A binder for this site has to cover oily and aromatic side chains on a helical surface while also accommodating the acidic groups and exposed loop backbone beside them. The target is a transcription elongation factor from Thermoprotei, possibly just one domain of it, and the binder is a nanobody. All structures and binding effects described here are inferred by computation, and none has been observed experimentally.

Target sequence: MGRRKKRKKVVPKVVKRLPKIFLCPNCGRQSLSIAMTPIEGSDYSEAVARCGECGLCIKVVVPKLYQPVDAYGKVIDIFESFEGDIEEAISRNECIGGGANTNEPGESGEVPP

Starting nanobody: QVQLQESGGGLVQPGGSLRLSCAASGDISNYNWRGWYRQSPGKQRELVATIFGSGGTHHVYSVKGRFTISRENAKNAWYLQMNSLKPEDTGVYYCHAMSLNGRQSWGQGTQVTVSS

Predicted starting complex, target first:
Amino acid sequence: MGRRKKRKKVVPKVVKRLPKIFLCPNCGRQSLSIAMTPIEGSDYSEAVARCGECGLCIKVVVPKLYQPVDAYGKVIDIFESFEGDIEEAISRNECIGGGANTNEPGESGEVPP
Amino acid sequence: QVQLQESGGGLVQPGGSLRLSCAASGDISNYNWRGWYRQSPGKQRELVATIFGSGGTHHVYSVKGRFTISRENAKNAWYLQMNSLKPEDTGVYYCHAMSLNGRQSWGQGTQVTVSS
């Protein structure tokens, strides 16, 4: 009873720092971590999002200047557009979006003017 | 402040249908992630379905093919159509909204009971 009132009414003051753990789009838990690895010799990084609860894994290539919160938007885009079986990919320990030839970074890359 | 209010819960027999509605008040423009969660007796609250800003949807495995999330942007509302209901669908259903910066809003919950 009391917990519903507090949760609905009170939003903590805005946290100014980038979260390291995000809401998983598959299981809904706050358990998705995003690791950013610069790709050698390029202006891009590989973002790997992994959920510690359900095992979701999503890879996406993003501009090197992206922060994890920016990569999270792309991770969500990949998740919602995936037409395969998410649970099968998880059971095979496979990452979505990380195909051999399908790492096309270009269409959403807003290059600073 | 965003406030969310559910409606449409109730008692239904196995195999029946219910439609839940969530109405949002306040400025919801930054809450691109909208969904439904449920909490069964003795369990943690769990995701049921999400509708994203693009209109894409996600349903968890246990409800896929039986439940459908939809939205009506002109009314700041989203819905959960629940068909082929089973006793294990019994629980309190909460509507949920989240912005990409992690701000969340929750409804009060509406009881759904599936029983003979």

Numbering runs sequentially along each chain, without an antibody scheme. At the start, the nanobody's framework holds a target loop, with Tyr37 and Leu47 against its Gly28 and Gln44 hydrogen-bonded to its Arg29, while the CDR loops reach the helical surface. Each round alters the parent, the best design up to that point.

Round 1 puts phenylalanine in place of Trp33 in CDR1, with valine in place of Met98 and glutamate in place of Leu100 in CDR3. Trp33 rests on the target's Leu23, Pro25, Tyr72 and Ile76, Met98 on its Leu23, and Leu100 on its Tyr72. The variant is far less likely to bind, by the model, and is dropped. No reliable complex emerges, and the three swaps cannot be judged separately.

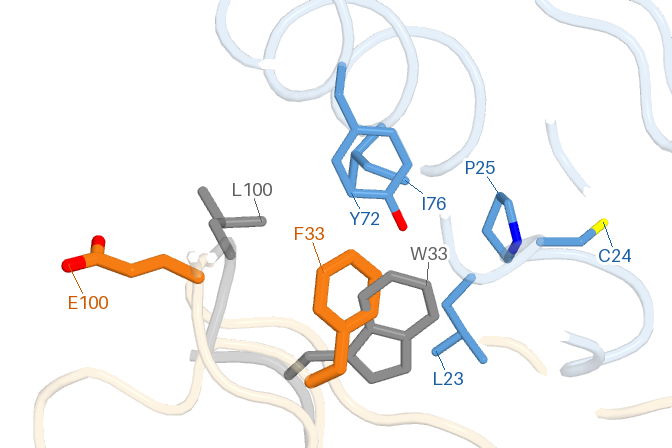
Phenylalanine at 33 and glutamate at 100 near the target's Leu23, Pro25, Tyr72 and Ile76, with old side chains gray, new ones orange and target residues blue. In every panel, a dashed line is a polar contact in that particular model; the text follows the consensus of the predictions, so the two can differ.

Round 2 pairs phenylalanine in place of Trp33 with asparagine in place of Phe52, a CDR2 residue lying against the target's Ile76, Phe79 and Glu80. Predicted affinity decreases sharply, and the parent stays. The placement is again uncertain. Shrinking two aromatic residues together may remove too much nonpolar surface.

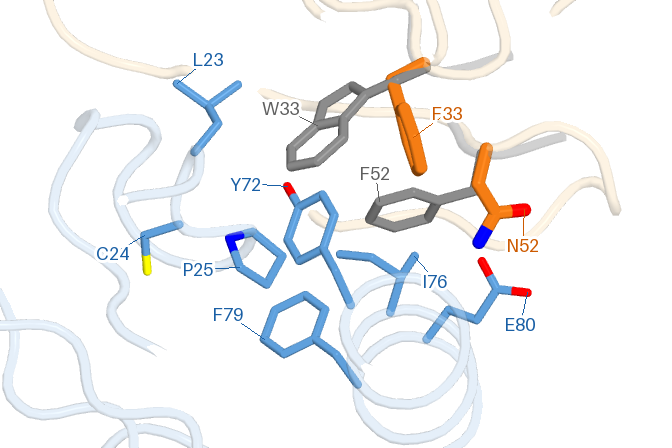
Phenylalanine at 33 and asparagine at 52, overlaid on the earlier pose near the target's Tyr72, Ile76 and Phe79.

Round 3 brings methionine in place of Arg34 in CDR1, and arginine in place of both Gly56 and His58 in CDR2. Only His58 has steady contacts, touching the target's Asn26 and Phe79 and hydrogen-bonding to the Asn26 backbone. The combination is computed to be favorable and becomes the parent. Arg56 lies along the target's Glu80 and forms a salt bridge with its Glu83, Arg58 bonds to the backbone of its Phe79 and Phe82, and Met34 makes no lasting contact. Long, positive hydrogen-bond donors plausibly suit this acidic helix end, though no swap is isolated.

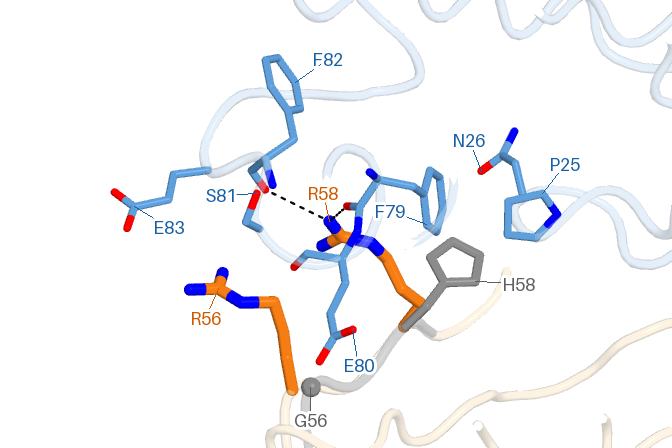
Arginines at 56 and 58 beside the target's Phe79, Glu80, Phe82 and Glu83.

Round 4 tries phenylalanine in place of Gly53, a CDR2 residue that only grazes the target's Glu80, and leucine in place of the salt-bridging Arg56. The result is far inferior by the score and is discarded. With no dependable pose, lost charge pairing and added bulk both remain possible causes.

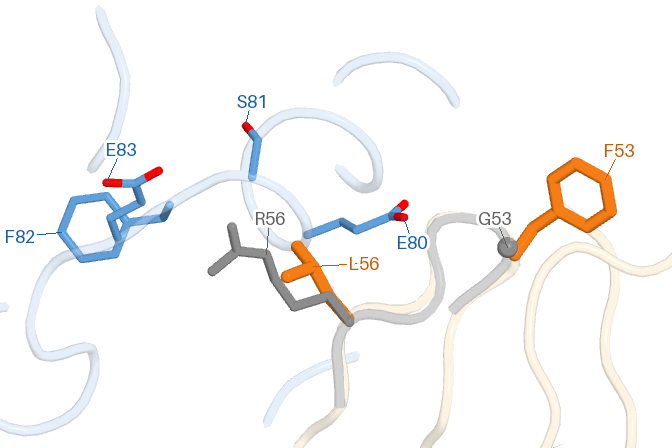
Phenylalanine at 53 and leucine at 56, overlaid on the earlier pose near the target's Glu80 and Glu83.

Round 5 puts glycine in place of Ser54 in CDR2, which hydrogen-bonds to the target's Glu80 through both backbone and side chain. This is computed to be strongly unfavorable, so serine stays. Glycine keeps only the backbone bond. Losing the hydroxyl and loosening the loop probably outweigh new contacts elsewhere, from Met98 to the target's Tyr72 and from Gln104 to its Gln30.

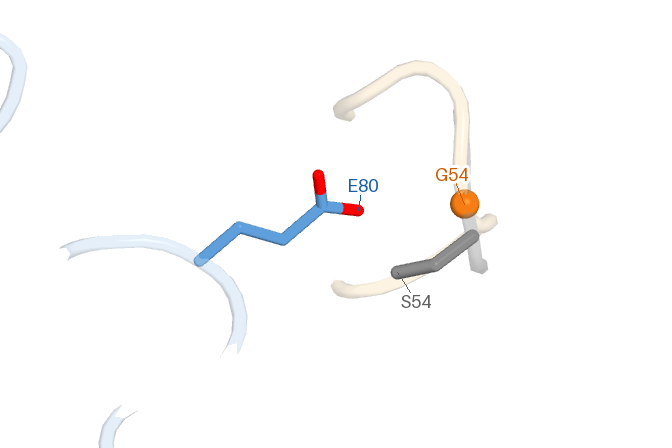
Glycine at 54 next to the target's Glu80.

Round 6 tests glutamate in place of Leu100, which in this parent covers the target's Tyr72, Gly73 and Ile76. Predicted affinity decreases steeply, and leucine is kept. The model finds no convincing arrangement, probably because a carboxylate is costly to bury on a nonpolar patch. This swap may also account for some of round 1's loss.

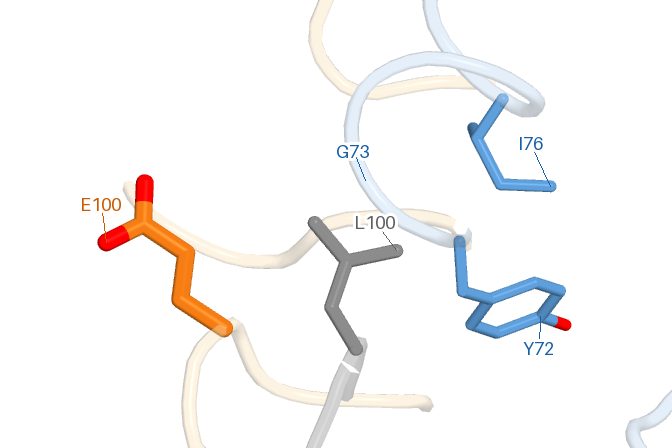
Glutamate at 100, overlaid on the earlier pose near the target's Tyr72, Gly73 and Ile76.

Round 7 puts arginine in place of Phe52, the ring against the target's Ile76, Phe79 and Glu80. By the model, this variant is much less likely to bind, and it is set aside. No trustworthy pose results. Despite the nearby acid, the position seems to need a hydrophobic ring more than a charge.

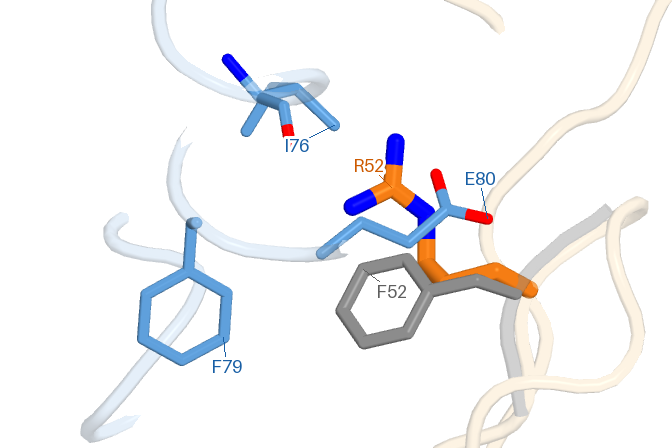
Arginine at 52, overlaid on the earlier pose near the target's Ile76, Phe79 and Glu80.

Round 8 combines leucine in place of Asn32, a CDR1 residue without steady contacts, with glycine in place of Ser54, which bonds twice to the target's Glu80. The pair is superior by the score, and both swaps carry forward. Leu32 settles on the target's Tyr72, Gly73 and Ile76, while Leu100 gives up the first two, and Gly54 keeps its backbone bond. Trp33 now hydrogen-bonds to the target's Tyr72 and touches its Leu23 and Pro25. Since glycine alone did badly on the same parent, the gain probably comes from leucine, possibly in cooperation with the glycine.

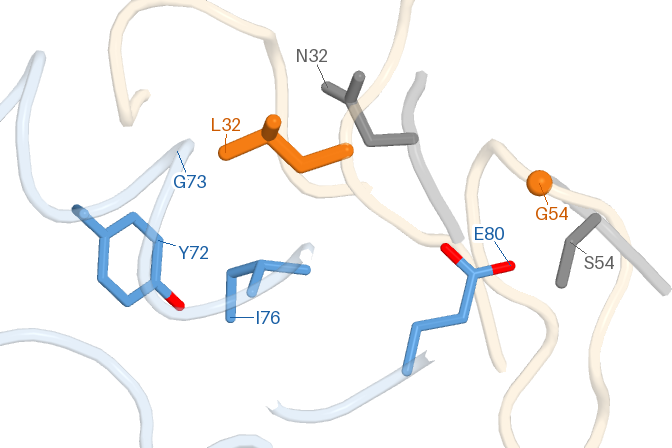
Leucine at 32 and glycine at 54 with the target's Tyr72, Gly73, Ile76 and Glu80.

Round 9 tries serine in place of Arg56, which now lies along the target's Glu80 and bonds to the backbone at its Glu80 and Phe82. Predicted affinity decreases, so arginine remains. Serine still touches and hydrogen-bonds to Glu80 but loses the bonds to the target's backbone. Its shorter reach and lack of charge are likely reasons.

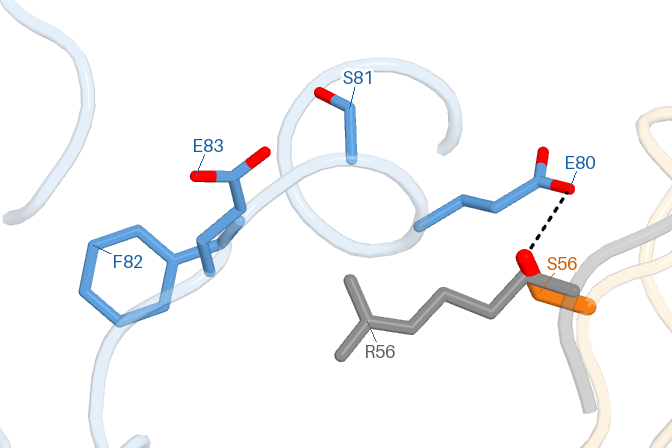
Serine at 56 near the target's Glu80, Phe82 and Glu83.

Round 10 puts arginine in place of Gly53, whose only contact is a glancing one with the target's Glu80. The variant is more likely to bind, by the model, and takes over as parent. Arg53 forms a salt bridge with the target's Asp77, apparently recruiting an acid that had gone unused.

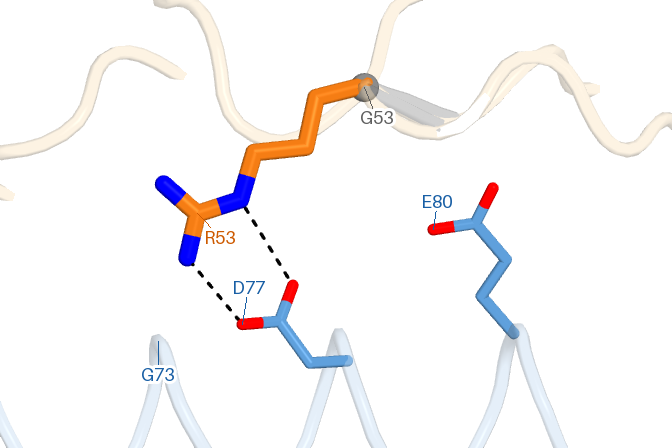
Arginine at 53 with the target's Gly73, Asp77 and Glu80.

Round 11 places tyrosine in place of Phe52, which now touches the target's Pro25 as well as its Ile76, Phe79 and Glu80. The swap is computed to be unfavorable and is not kept. Tyrosine loses Pro25, and its hydroxyl gains no hydrogen bond, suggesting that a polar tip fits poorly here.

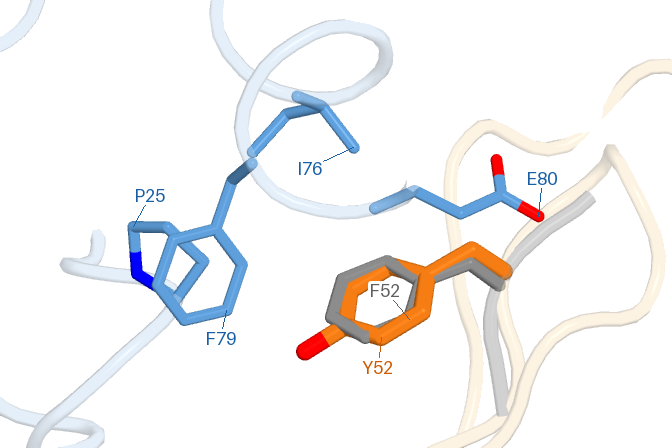
Tyrosine at 52 among the target's Pro25, Ile76, Phe79 and Glu80.

Round 12 uses tyrosine in place of both Phe52 and Arg56, plus phenylalanine in place of Gln104 in CDR3. Phe52 has the contacts just described, Arg56 bonds to the target's Glu80 and Ser81, and Gln104 touches its Leu23 and bonds to its Gln30. The variant is greatly inferior by the score, leaving the parent unchanged. No credible complex is found. Lost polar contacts may compound the cost of Tyr52, but the shares are unknown.

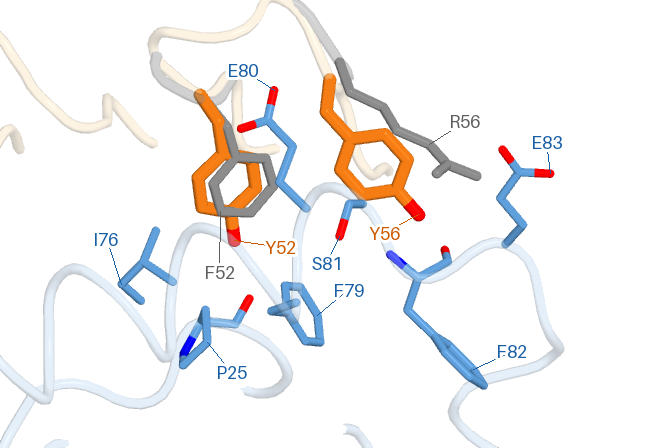
Tyrosines at 52 and 56, overlaid on the earlier pose near the target's Phe79, Glu80 and Glu83.

Round 13 puts lysine in place of Arg56, with its contacts to the target's Glu80 and Ser81. Predicted affinity is essentially unchanged, and arginine is retained. Lysine stays against Glu80 and exchanges the bonds to the target's backbone for a salt bridge with its Glu83. Either long, positive side chain seems to serve.

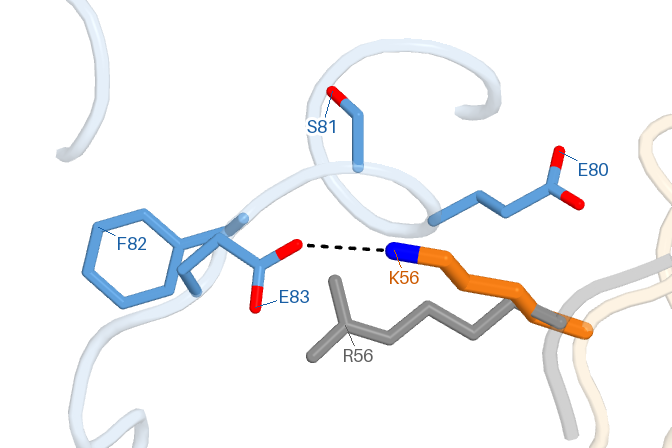
Lysine at 56 near the target's Glu80 and Glu83.

Round 14 tries phenylalanine in place of Leu32, which sits on the target's Tyr72, Gly73 and Ile76. Predicted affinity decreases by a wide margin, so leucine stays. The ring keeps Tyr72 and Gly73 but loses Ile76, perhaps because it is too broad and rigid to nestle against the helix.

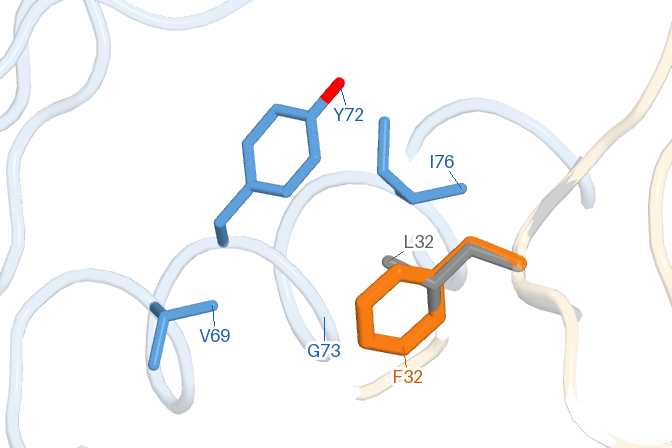
Phenylalanine at 32 by the target's Val69, Tyr72, Gly73 and Ile76.

Round 15 puts valine in place of Gly54, whose backbone bonds to the target's Glu80. The variant is inferior by the score, and glycine stays. Valine preserves the bond and even adds contact with Glu80, so the contacts do not explain the loss. A branched, nonpolar side chain may strain the loop or shield the acid from water.

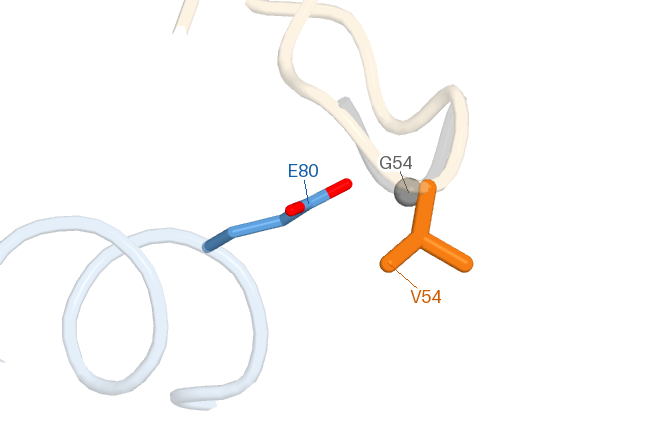
Valine at 54 beside the target's Glu80, with the old binder overlaid on the new pose.

Round 16 tests phenylalanine in place of Trp33, which touches the target's Leu23 and Ile76 and hydrogen-bonds to its Tyr72. Predicted affinity increases, and the swap is adopted. Phe33 trades that bond for nonpolar contact with Tyr72 and keeps the other two partners, while the nanobody's His96 and Gln104 lose touch with Leu23. The smaller ring may fit better beside Leu32. The losses in rounds 1 and 2 could therefore reflect the accompanying swaps or the different parent.

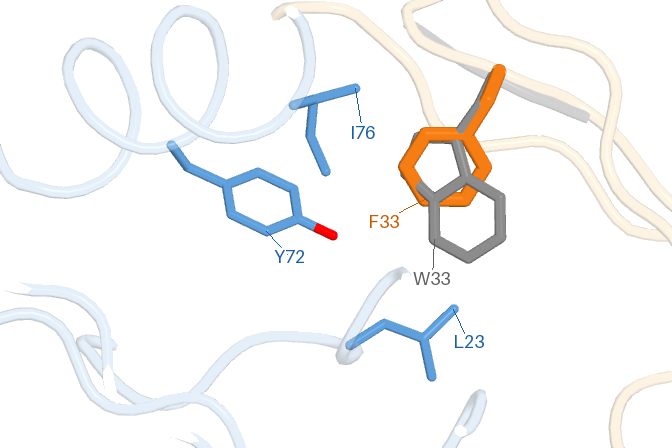
Phenylalanine at 33 with the target's Leu23, Tyr72 and Ile76, the old binder overlaid on the new pose.

The round 16 design is the best overall, far superior to the start by the score and with a confidently predicted interface. It carries Leu32, Phe33, Met34, Arg53, Gly54, Arg56 and Arg58.

Final nanobody: QVQLQESGGGLVQPGGSLRLSCAASGDISNYLFMGWYRQSPGKQRELVATIFRGGRTRHVYSVKGRFTISRENAKNAWYLQMNSLKPEDTGVYYCHAMSLNGRQSWGQGTQVTVSS

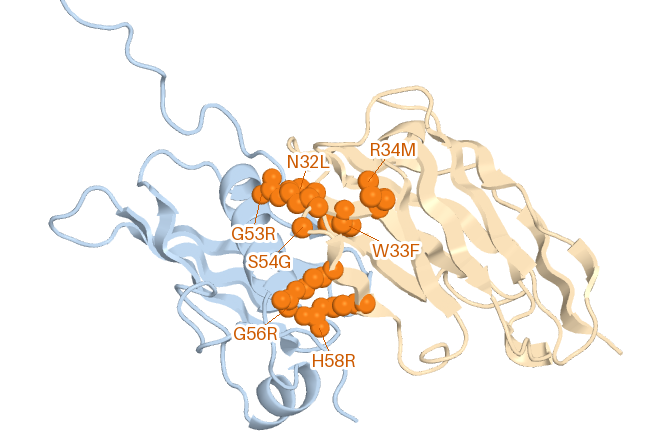
The final complex, with the target pale blue, the binder pale orange and side chains that differ from the start as orange spheres.

The predictions favor a closely fitted nonpolar center with positive charge along its edge. Leucine at binder position 32 and phenylalanines at 33 and 52 together cover the target's Leu23, Pro25, Tyr72, Gly73, Ile76 and Phe79. At the edge, they favor arginine at 53 for the target's Asp77 and arginine or lysine at 56 for its Glu80 and Glu83. Arg58, never tested alone, bonds to the target's backbone, while the binder's backbone at 54 to 56 holds the target's Glu80. The framework contacts from Tyr37, Gln44 and Leu47 persist but are untested.

The predictions disfavor a polar or charged group at 52, glutamate at 100, phenylalanine at 32, valine at 54 and serine at 56. Glycine at 54 is supported only in company with Leu32, so a swap is best judged together with its neighbors.